User: The target is a DUF4424 domain-containing protein from Bacteroidota, possibly just one domain of it: MKIFIGIFIGLMAITRIEAQPLTFYRESLNFEIDSSHFYVSGMYFLRNPNTKPGTTRILYPYVYETSQIETISVVNLLTMKKLDVLPVKKGHSFQLQVPGNDSVVLHIKYSHQHDGTRATYILTTTKFWHRPFDEADYTLRVKKGIVVEKLFLPPDTTWIDLDYIYYHWKRRNFMPESDFTIEFRPH

The starting binder is a nanobody: QVQLVESGGGVVQPGRSLRLSCAASGSIFLLLIMGWYRQAPGKQRELVASIRYVNGKTNYADSVKGRFTISRDNSKNTMYLQMNSLKPEDTAVYYCYADVVPPEYFEEVVSEEYWGQGTQVTVSS

This is the structural model for those sequences.
């Protein structure tokens, strides 16, 4: 039985809090929309600030039913090994072990068909990690011929390269207040 | 593409110290490992020291443990090798090495190896 101990701070001499073993402190996410699909490729930076090793089960959530997710890959970039994933109703879960005073960088990619008008990536679950990102970096590329009507935030920069229009956001000390949502239409 | 720029080599007397530096630049999404290899004339290139860039964990060849220290500056993508108590057998060309994940977001994740041009270290009276 794996015990993930929630920490309760007592009234007086709480000398040590045995916290969640990992801190999720940085993400770099790339998104693509073409005529039929929404693609996600992200890097997720976590560290174990504790001296004790930790095992955590991660839930990677979707706004969609998991049966709609066509391809998922989870790779530990420090070992270059694929992690086994288990589907749940609206997400995938996987187990992550990190030695004390160590780090992990995960690469997660997936795709699904879109309805021609809207795509959503959940950002607001960052609240469950109890701290803002030190750094968050987002890039969206949209195939030419698709008209973007609304983005979750105004982009910092926009450019065109080959068959795509790119939108970029960089944030520091960032707690997302809404999900990453793109509203669009075909032309 | 990534470039590695080395500095700090030279000629020193036995027992003295040198500090090597290596700066990485270019299209780098994630530095995995940086390190130093050396090659003496007529010998195979051998690992001297390496550092895992994300967590700072180090690895050393037995012949340099206790004398050499590898470190990093995360803000500059720069790695250092402090070489103390140098011996004549430390004479070699020292090569900076990096294992890098480039920004290939929707393809299979791969790492790529990059090498510096080498810097000569000579320990002699």
């Amino acid at each position: 039985m794996k015990i993930f101990i929630g920490i309760f701070i007592g009234l007086m001499a709480i000398t040590r809090i045995e916290a969640q073993p990992l801190t999720f402190y940085r993400e770099s996410l790339n998104f693509e929309i073409d005529s039929s699909h929404f693609y996600v490729s992200g890097m997720y930076f976590l560290r174990n600030p504790n001296t004790k090793p930790g095992t955590t089960r991660i839930l990677y959530p979707y706004v969609y039913e998991t049966s709609q997710i066509e391809t998922i890959s989870v790779v530990n970039l420090l070992t270059m090994k694929k992690l086994d994933v288990l589907p749940v109703k609206k997400g995938h879960s996987f187990q992550l072990q990190v030695p004390g005073n160590d780090s992990v960088v995960l690469h997660i990619k997936y795709s699904h068909q879109h309805d021609g008008t809207r795509a959503t990536y959940i950002l607001t679950t960052t609240k469950f990690w109890h701290r803002p990102f030190d750094e968050a970096d987002y890039t969206l590329r949209v195939k030419k011929g698709i008209v973007v009507e609304k983005l979750f935030l105004p982009p910092d920069t926009t450019w065109i390269d080959l068959d795509y229009i790119y939108y970029h956001w960089k944030r520091r000390n960032f707690m997302p207040e809404s999900d990453f949502t793109i509203e669009f239409r075909p032309h | 593409q990534v470039q590695l720029v080395e500095s700090g080599g030279g000629v020193v007397q036995p027992g003295r110290s040198l500090r090597l530096s290596c700066a990485a630049s270019g299209s780098i999404f994630l530095l995995l490992i940086m390190g130093w290899y050396r090659q003496a004339p007529g010998k195979q290139r051998e690992l001297v020291a390496s550092i895992r860039y994300v967590n700072g964990k180090t690895n050393y060849a037995d012949s340099v443990k206790g004398r050499f220290t590898i470190s990093r500056d995360n803000s500059k993508n720069t790695m250092y090798l402090q070489m103390n108590s140098l011996k004549p057998e430390d004479t070699a060309v020292y090569y900076c090495y990096a294992d890098v994940v480039p920004p290939e977001y929707f393809e299979e994740v791969v790492s790529e190896e990059y090498w510096g041009q080498g810097t000569q270290v000579t320990v002699s009276s």

Where does it sit?

Expert: It is modelled against a face made mostly of strands. Numbering runs sequentially along each chain, with no antibody scheme. In CDR1, binder F29 and L30 rest against a hydrophobic patch that includes target M43, F45, L77 and V105. CDR2 reaches target L78 and D102. In CDR3, binder F106 lies across target N30 to E32, Y39 to S41 and R141, while binder V109 meets target L77, M80 and H107.

All structures and outcomes here are computed, not measured, so real binding may differ.

User: Do the binder substitutions N55S, F106Y and E107D together leave affinity intact?

Expert: No, predicted affinity drops. In the starting design, N55 hydrogen-bonds to target D102, F106 is broadly packed, and E107 only grazes target K109. The variant cannot be placed reliably, so there are no new contacts to compare, and this trial cannot single out a cause. The starting design remains the incumbent, the best so far.

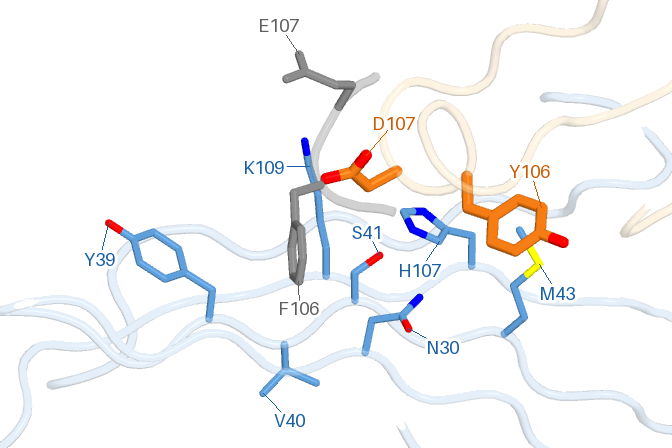
F106Y and E107D, overlaid on the earlier pose near target Y39, S41 and K109, with old side chains gray, new ones orange and target residues blue. These views use one predicted model apiece and draw its polar contacts as dashes; the discussion ignores those that don't recur across predictions.

User: If E113D were the only difference from the incumbent, would binding remain the same?

Expert: Yes, it is expected to stay about the same. Neither glutamate nor the shorter aspartate makes lasting contact with the target from this CDR3 position. The substitution is not kept.

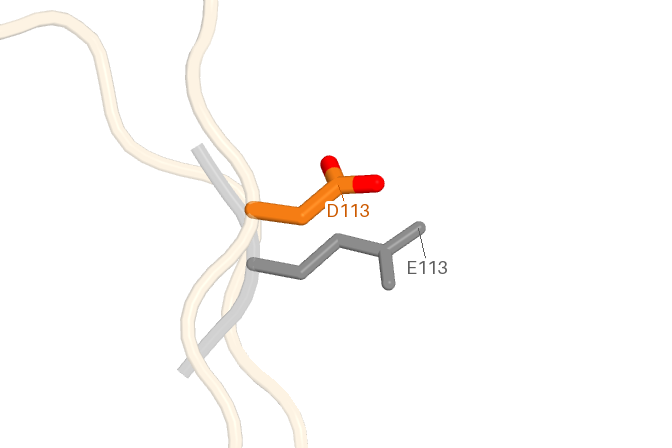
E113D, with no target residue close enough to draw.

User: Is the variant with F106Y alone a poorer binder?

Expert: Yes, it is predicted to be far poorer, and is discarded. The phenylalanine fits closely among target F31, Y39, V40 and their neighbors, whereas the tyrosine variant finds no dependable pose. Perhaps the added hydroxyl cannot be accommodated while the ring occupies that spot.

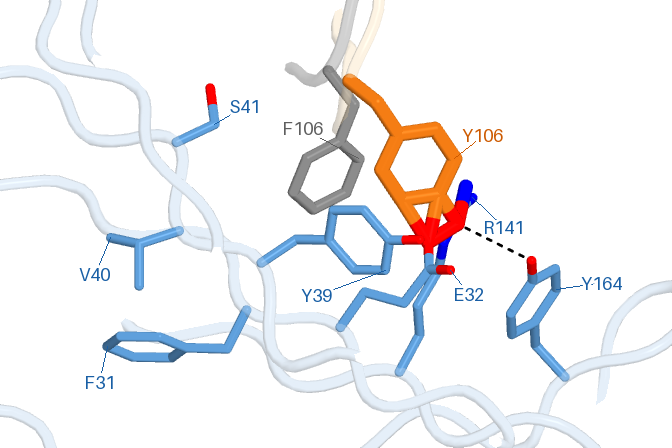
F106Y beside target F31, E32, Y39 and R141.

User: Does N55D show enhanced affinity over the incumbent?

Expert: Yes, modelled affinity is enhanced. This CDR2 residue trades its hydrogen bond to target D102 for one to target S103, and binder V54 gains packing against target F45. The loop may settle better, but the contacts explain the gain only partly, since the aspartate also puts a negative charge near target D102. N55D is carried forward.

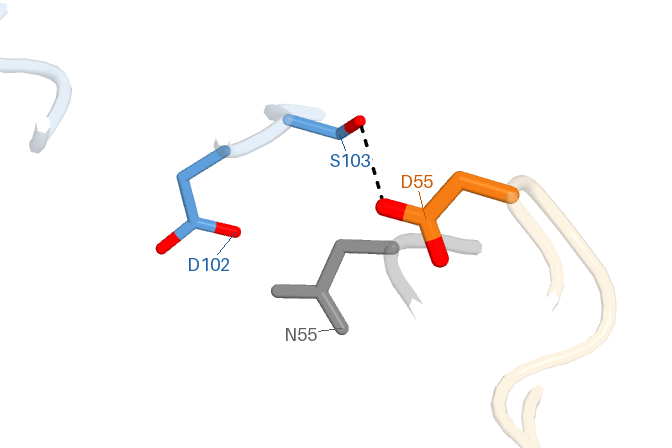
N55D beside target D102 and S103.

User: Real talk, is V109P bad news for binding?

Expert: No, it's good news: predicted binding rises. Proline keeps the valine's contacts with target L77 and H107 and adds target V75. Nearby, binder E108 gains a salt bridge to target K82 and binder Y105 a backbone hydrogen bond to target H107, although binder E107 loses one to target K109. Proline restricts the backbone, so it may hold CDR3 in a suitable shape. It joins the incumbent.

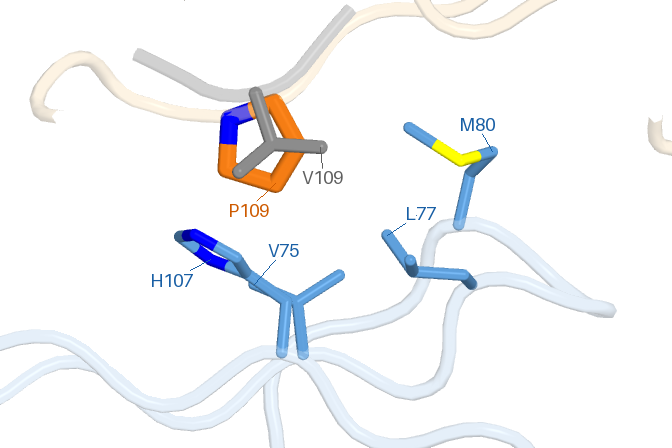
V109P against target V75, L77, M80 and H107.

User: Does affinity survive F29P, L30W and S111N intact?

Expert: No, computed affinity drops. Proline at 29 gives up the phenylalanine's contact with target M43. Tryptophan at 30 keeps target M43 and F45 but loses L77 and V105, suggesting that it fits this patch poorly. Binder N111 packs more closely on target M80, while CDR2 loses contacts with target L78 and S103. The blame cannot be divided, and none is kept.

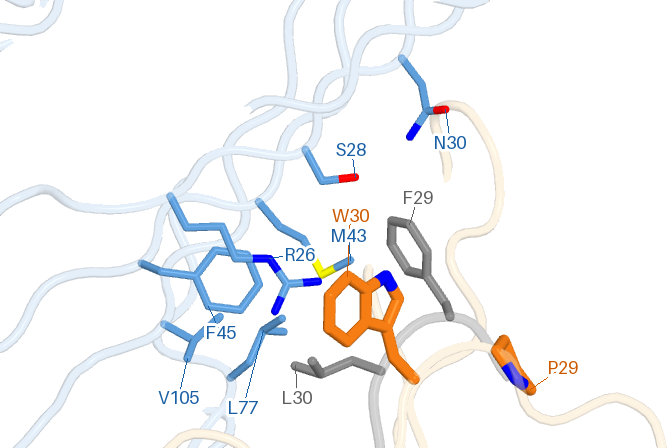
L30W and F29P near target M43, F45, L77 and V105.

User: With L30F, L32K, Y105F and F106Y as the only differences, would binding stay the same?

Expert: No, it is predicted to increase, and all four are carried forward. Binder F30 exchanges target F45 for L78 within the hydrophobic patch, and binder K32 packs on target L78 and M80, where the leucine touched L77.

CDR3 also rearranges. Binder F105 takes over most of the site that F106 held, and binder Y106 now hydrogen-bonds to target E32 and R141 while packing on Y39. This may explain why F106Y, so costly alone, is accepted here: another phenylalanine fills the site, and the tyrosine has polar partners. No substitution can be credited individually.

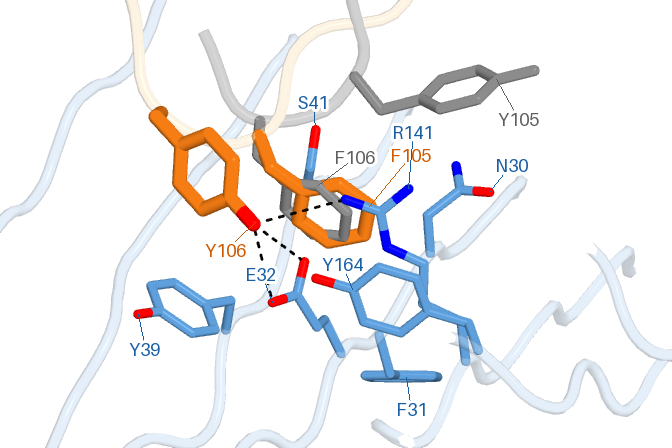
F106Y and Y105F near target F31, E32, Y39 and R141.

User: Do I28M, P103L and E104S make a poorer binder than the incumbent?

Expert: No, a better one in the prediction. Binder positions 28 and 103 had no stable contacts; now M28 lies against target N30, and L103 against target M43 and H107. Serine at 104 preserves the glutamate's backbone hydrogen bond to target S41. Binder F29 loses target M43 and H107, so the leucine appears to take over that surface. The added packing plausibly helps, though the shares are unknown. This becomes the incumbent.

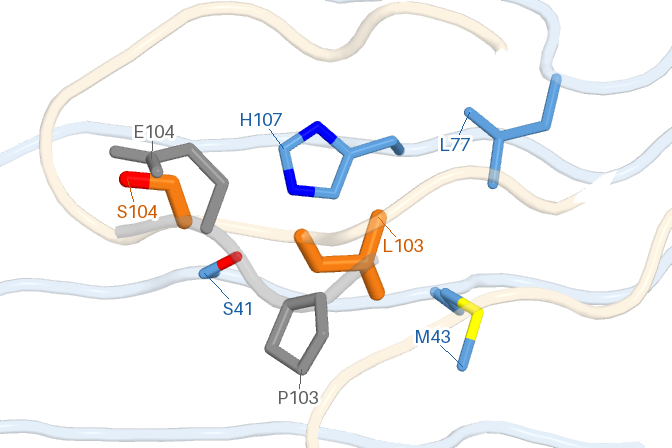
E104S and P103L near target S41, M43 and H107.

User: Does E108D enhance affinity?

Expert: No, expected affinity is comparable. The glutamate packs on target S73 and K82 and forms a salt bridge with the latter. Aspartate keeps that bridge, adds one to target K109 and hydrogen-bonds to target S73, but loses the packing. Either acid seems to suit these lysines, and E108 stays.

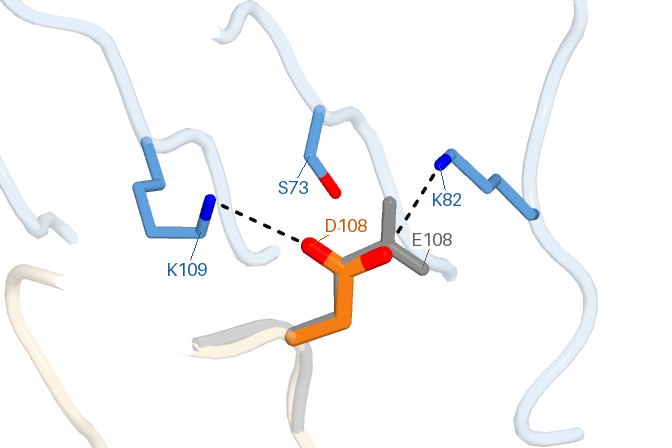
E108D among target S73, K82 and K109.

User: Real talk, are F30L, Y106T and S111F bad news?

Expert: Yes, predicted binding suffers badly. Threonine at 106 loses the tyrosine's hydrogen bonds to target E32 and R141 and its packing on Y39, and merely brushes target K109. Leucine at 30 swaps target L78 for F45, while phenylalanine at 111 hardly reaches target M80, much like the serine. Losing the tyrosine is the likeliest cause, though it is not isolated. The incumbent stands.

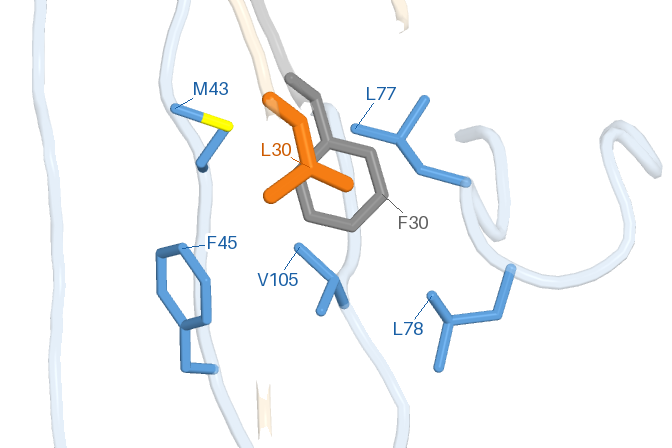
F30L against target M43, F45, L77, L78 and V105.

User: Do F30L, F105W and Y106H leave affinity intact?

Expert: No, modelled affinity falls. Binder L30 again trades target L78 for F45. Binder W105 shifts away from target Y39, V40 and S41 toward T139 and Y166. Histidine at 106 keeps target Y39 and the hydrogen bond to E32, but not the one to R141. Preserving part of the tyrosine's role may be why the loss is smaller than with threonine, although the accompanying substitutions differ. None is kept.

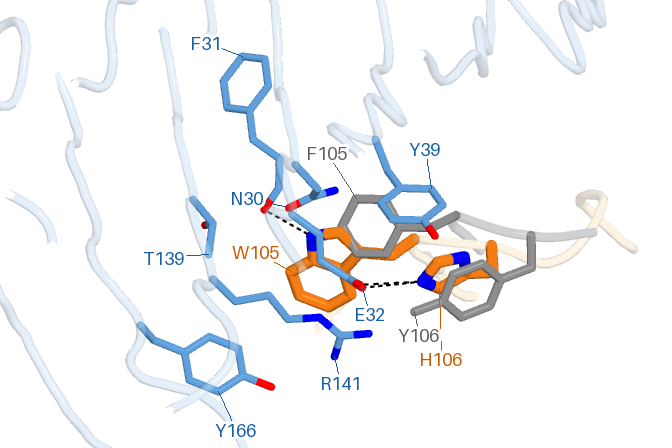
F105W and Y106H near target F31, E32, Y39, R141 and Y166.

User: If only V54I, F105W, E108D and S111H differed from the incumbent, would binding remain the same?

Expert: No, it is expected to decrease. Isoleucine at 54 keeps target F45 and V105 but loses L78. Binder W105 stays largely in the phenylalanine's site, binder D108 pairs with target K82 and K109, and binder H111 scarcely meets target M80. Since E108D was neutral alone, suspicion falls on the others or on the combination. The incumbent is unchanged.

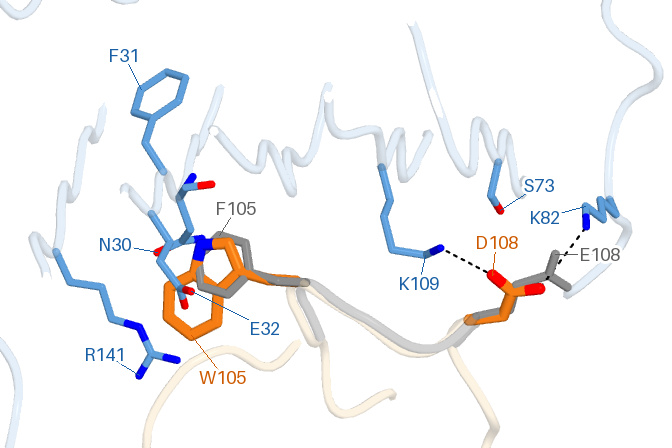
F105W and E108D with target F31, E32, K82, K109 and R141.

User: Is E107Y a poorer binder than the incumbent?

Expert: No, it is predicted to be about equivalent. Glutamate and tyrosine both just skim target K109, so neither the charge nor the ring seems to contribute much. E107 stays.

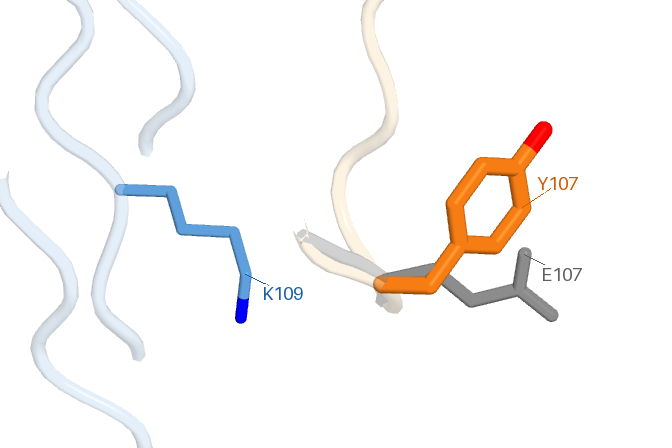
E107Y near target K109.

User: Does F105W on its own show enhanced affinity?

Expert: No, computed affinity is comparable. Tryptophan keeps most of the phenylalanine's packing, giving up target V40 and S41 but gaining a hydrogen bond to the backbone of target N30. The site evidently tolerates the larger ring, so F105W alone is unlikely to explain the losses in the two earlier combinations. F105 stays.

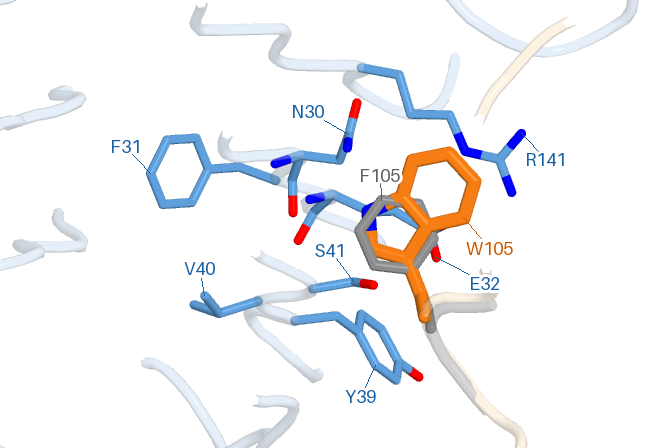
F105W among target N30, F31, E32, Y39 and R141.

User: Real talk, is M28F bad news for binding?

Expert: No, the prediction is neutral. Phenylalanine retains the methionine's contact with target N30 and also reaches target S41, yet the extra contact brings no clear benefit. M28 stays.

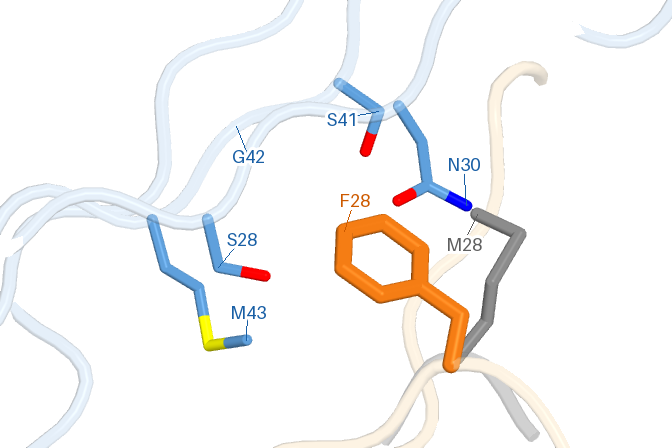
M28F near target N30 and S41.

User: Do F30V, V101L and F105Y leave affinity intact?

Expert: No, predicted affinity drops sharply. The small valine at 30 keeps only target M43, losing L77, L78 and V105. Tyrosine at 105 keeps only target Y39 of the phenylalanine's broad site. Leucine at 101 adds target L77 to M80, but binder K32 and V54 both lose target L78. Weakening both aromatic anchors probably accounts for the fall, though their shares cannot be separated. The variant is discarded.

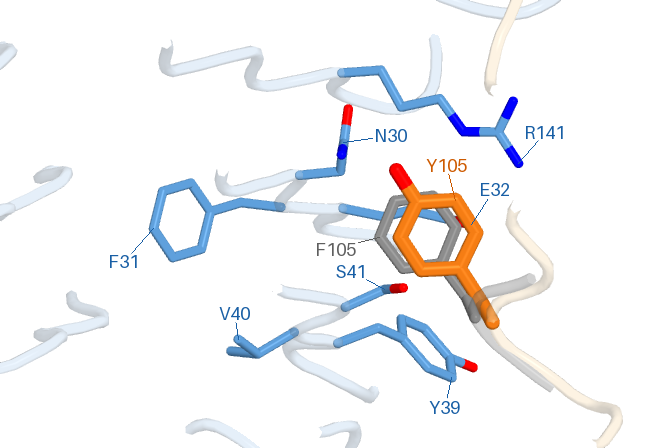
F105Y near target N30, F31, Y39 and R141.

User: Which design comes out best overall?

Expert: The incumbent from the I28M, P103L and E104S trial, which also carries N55D, V109P, L30F, L32K, Y105F and F106Y. It has a confidently modelled interface and is predicted to bind far better than the start.

Its sequence is: QVQLVESGGGVVQPGRSLRLSCAASGSMFFLKIMGWYRQAPGKQRELVASIRYVDGKTNYADSVKGRFTISRDNSKNTMYLQMNSLKPEDTAVYYCYADVVPLSFYEEPVSEEYWGQGTQVTVSS

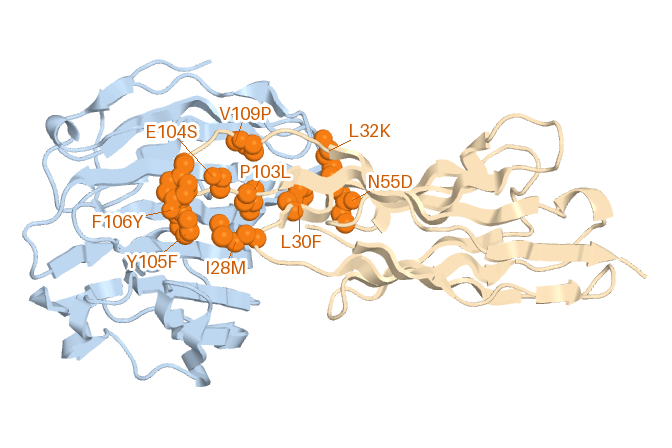
The whole final complex, with the target pale blue, the binder pale orange and side chains that differ from the start as orange spheres.

User: What does this target want from a binder?

Expert: The predictions favor an aromatic ring in the site around target F31, Y39 and R141, supplied by phenylalanine or tryptophan at binder 105. Beside it they favor tyrosine at 106, hydrogen-bonding to target E32 and R141, though that is seen only once position 105 fills the site.

They also favor hydrophobic cover over target M43, F45, L77, L78, M80 and V105, provided by binder F30, V54, V101, L103 and P109. Around the edge, the preferred design has aspartate at binder 55 near target S103, binder R52 and K57 paired with target D102, and an acid at binder 108 facing target K82. Binder 107 and 113 appear to matter little, and 28 accepts methionine or phenylalanine.

The predictions argue against tyrosine in place of whichever phenylalanine fills the aromatic site. They also disfavor valine or tryptophan at binder 30 and threonine or histidine at 106, although those were tested only in combinations.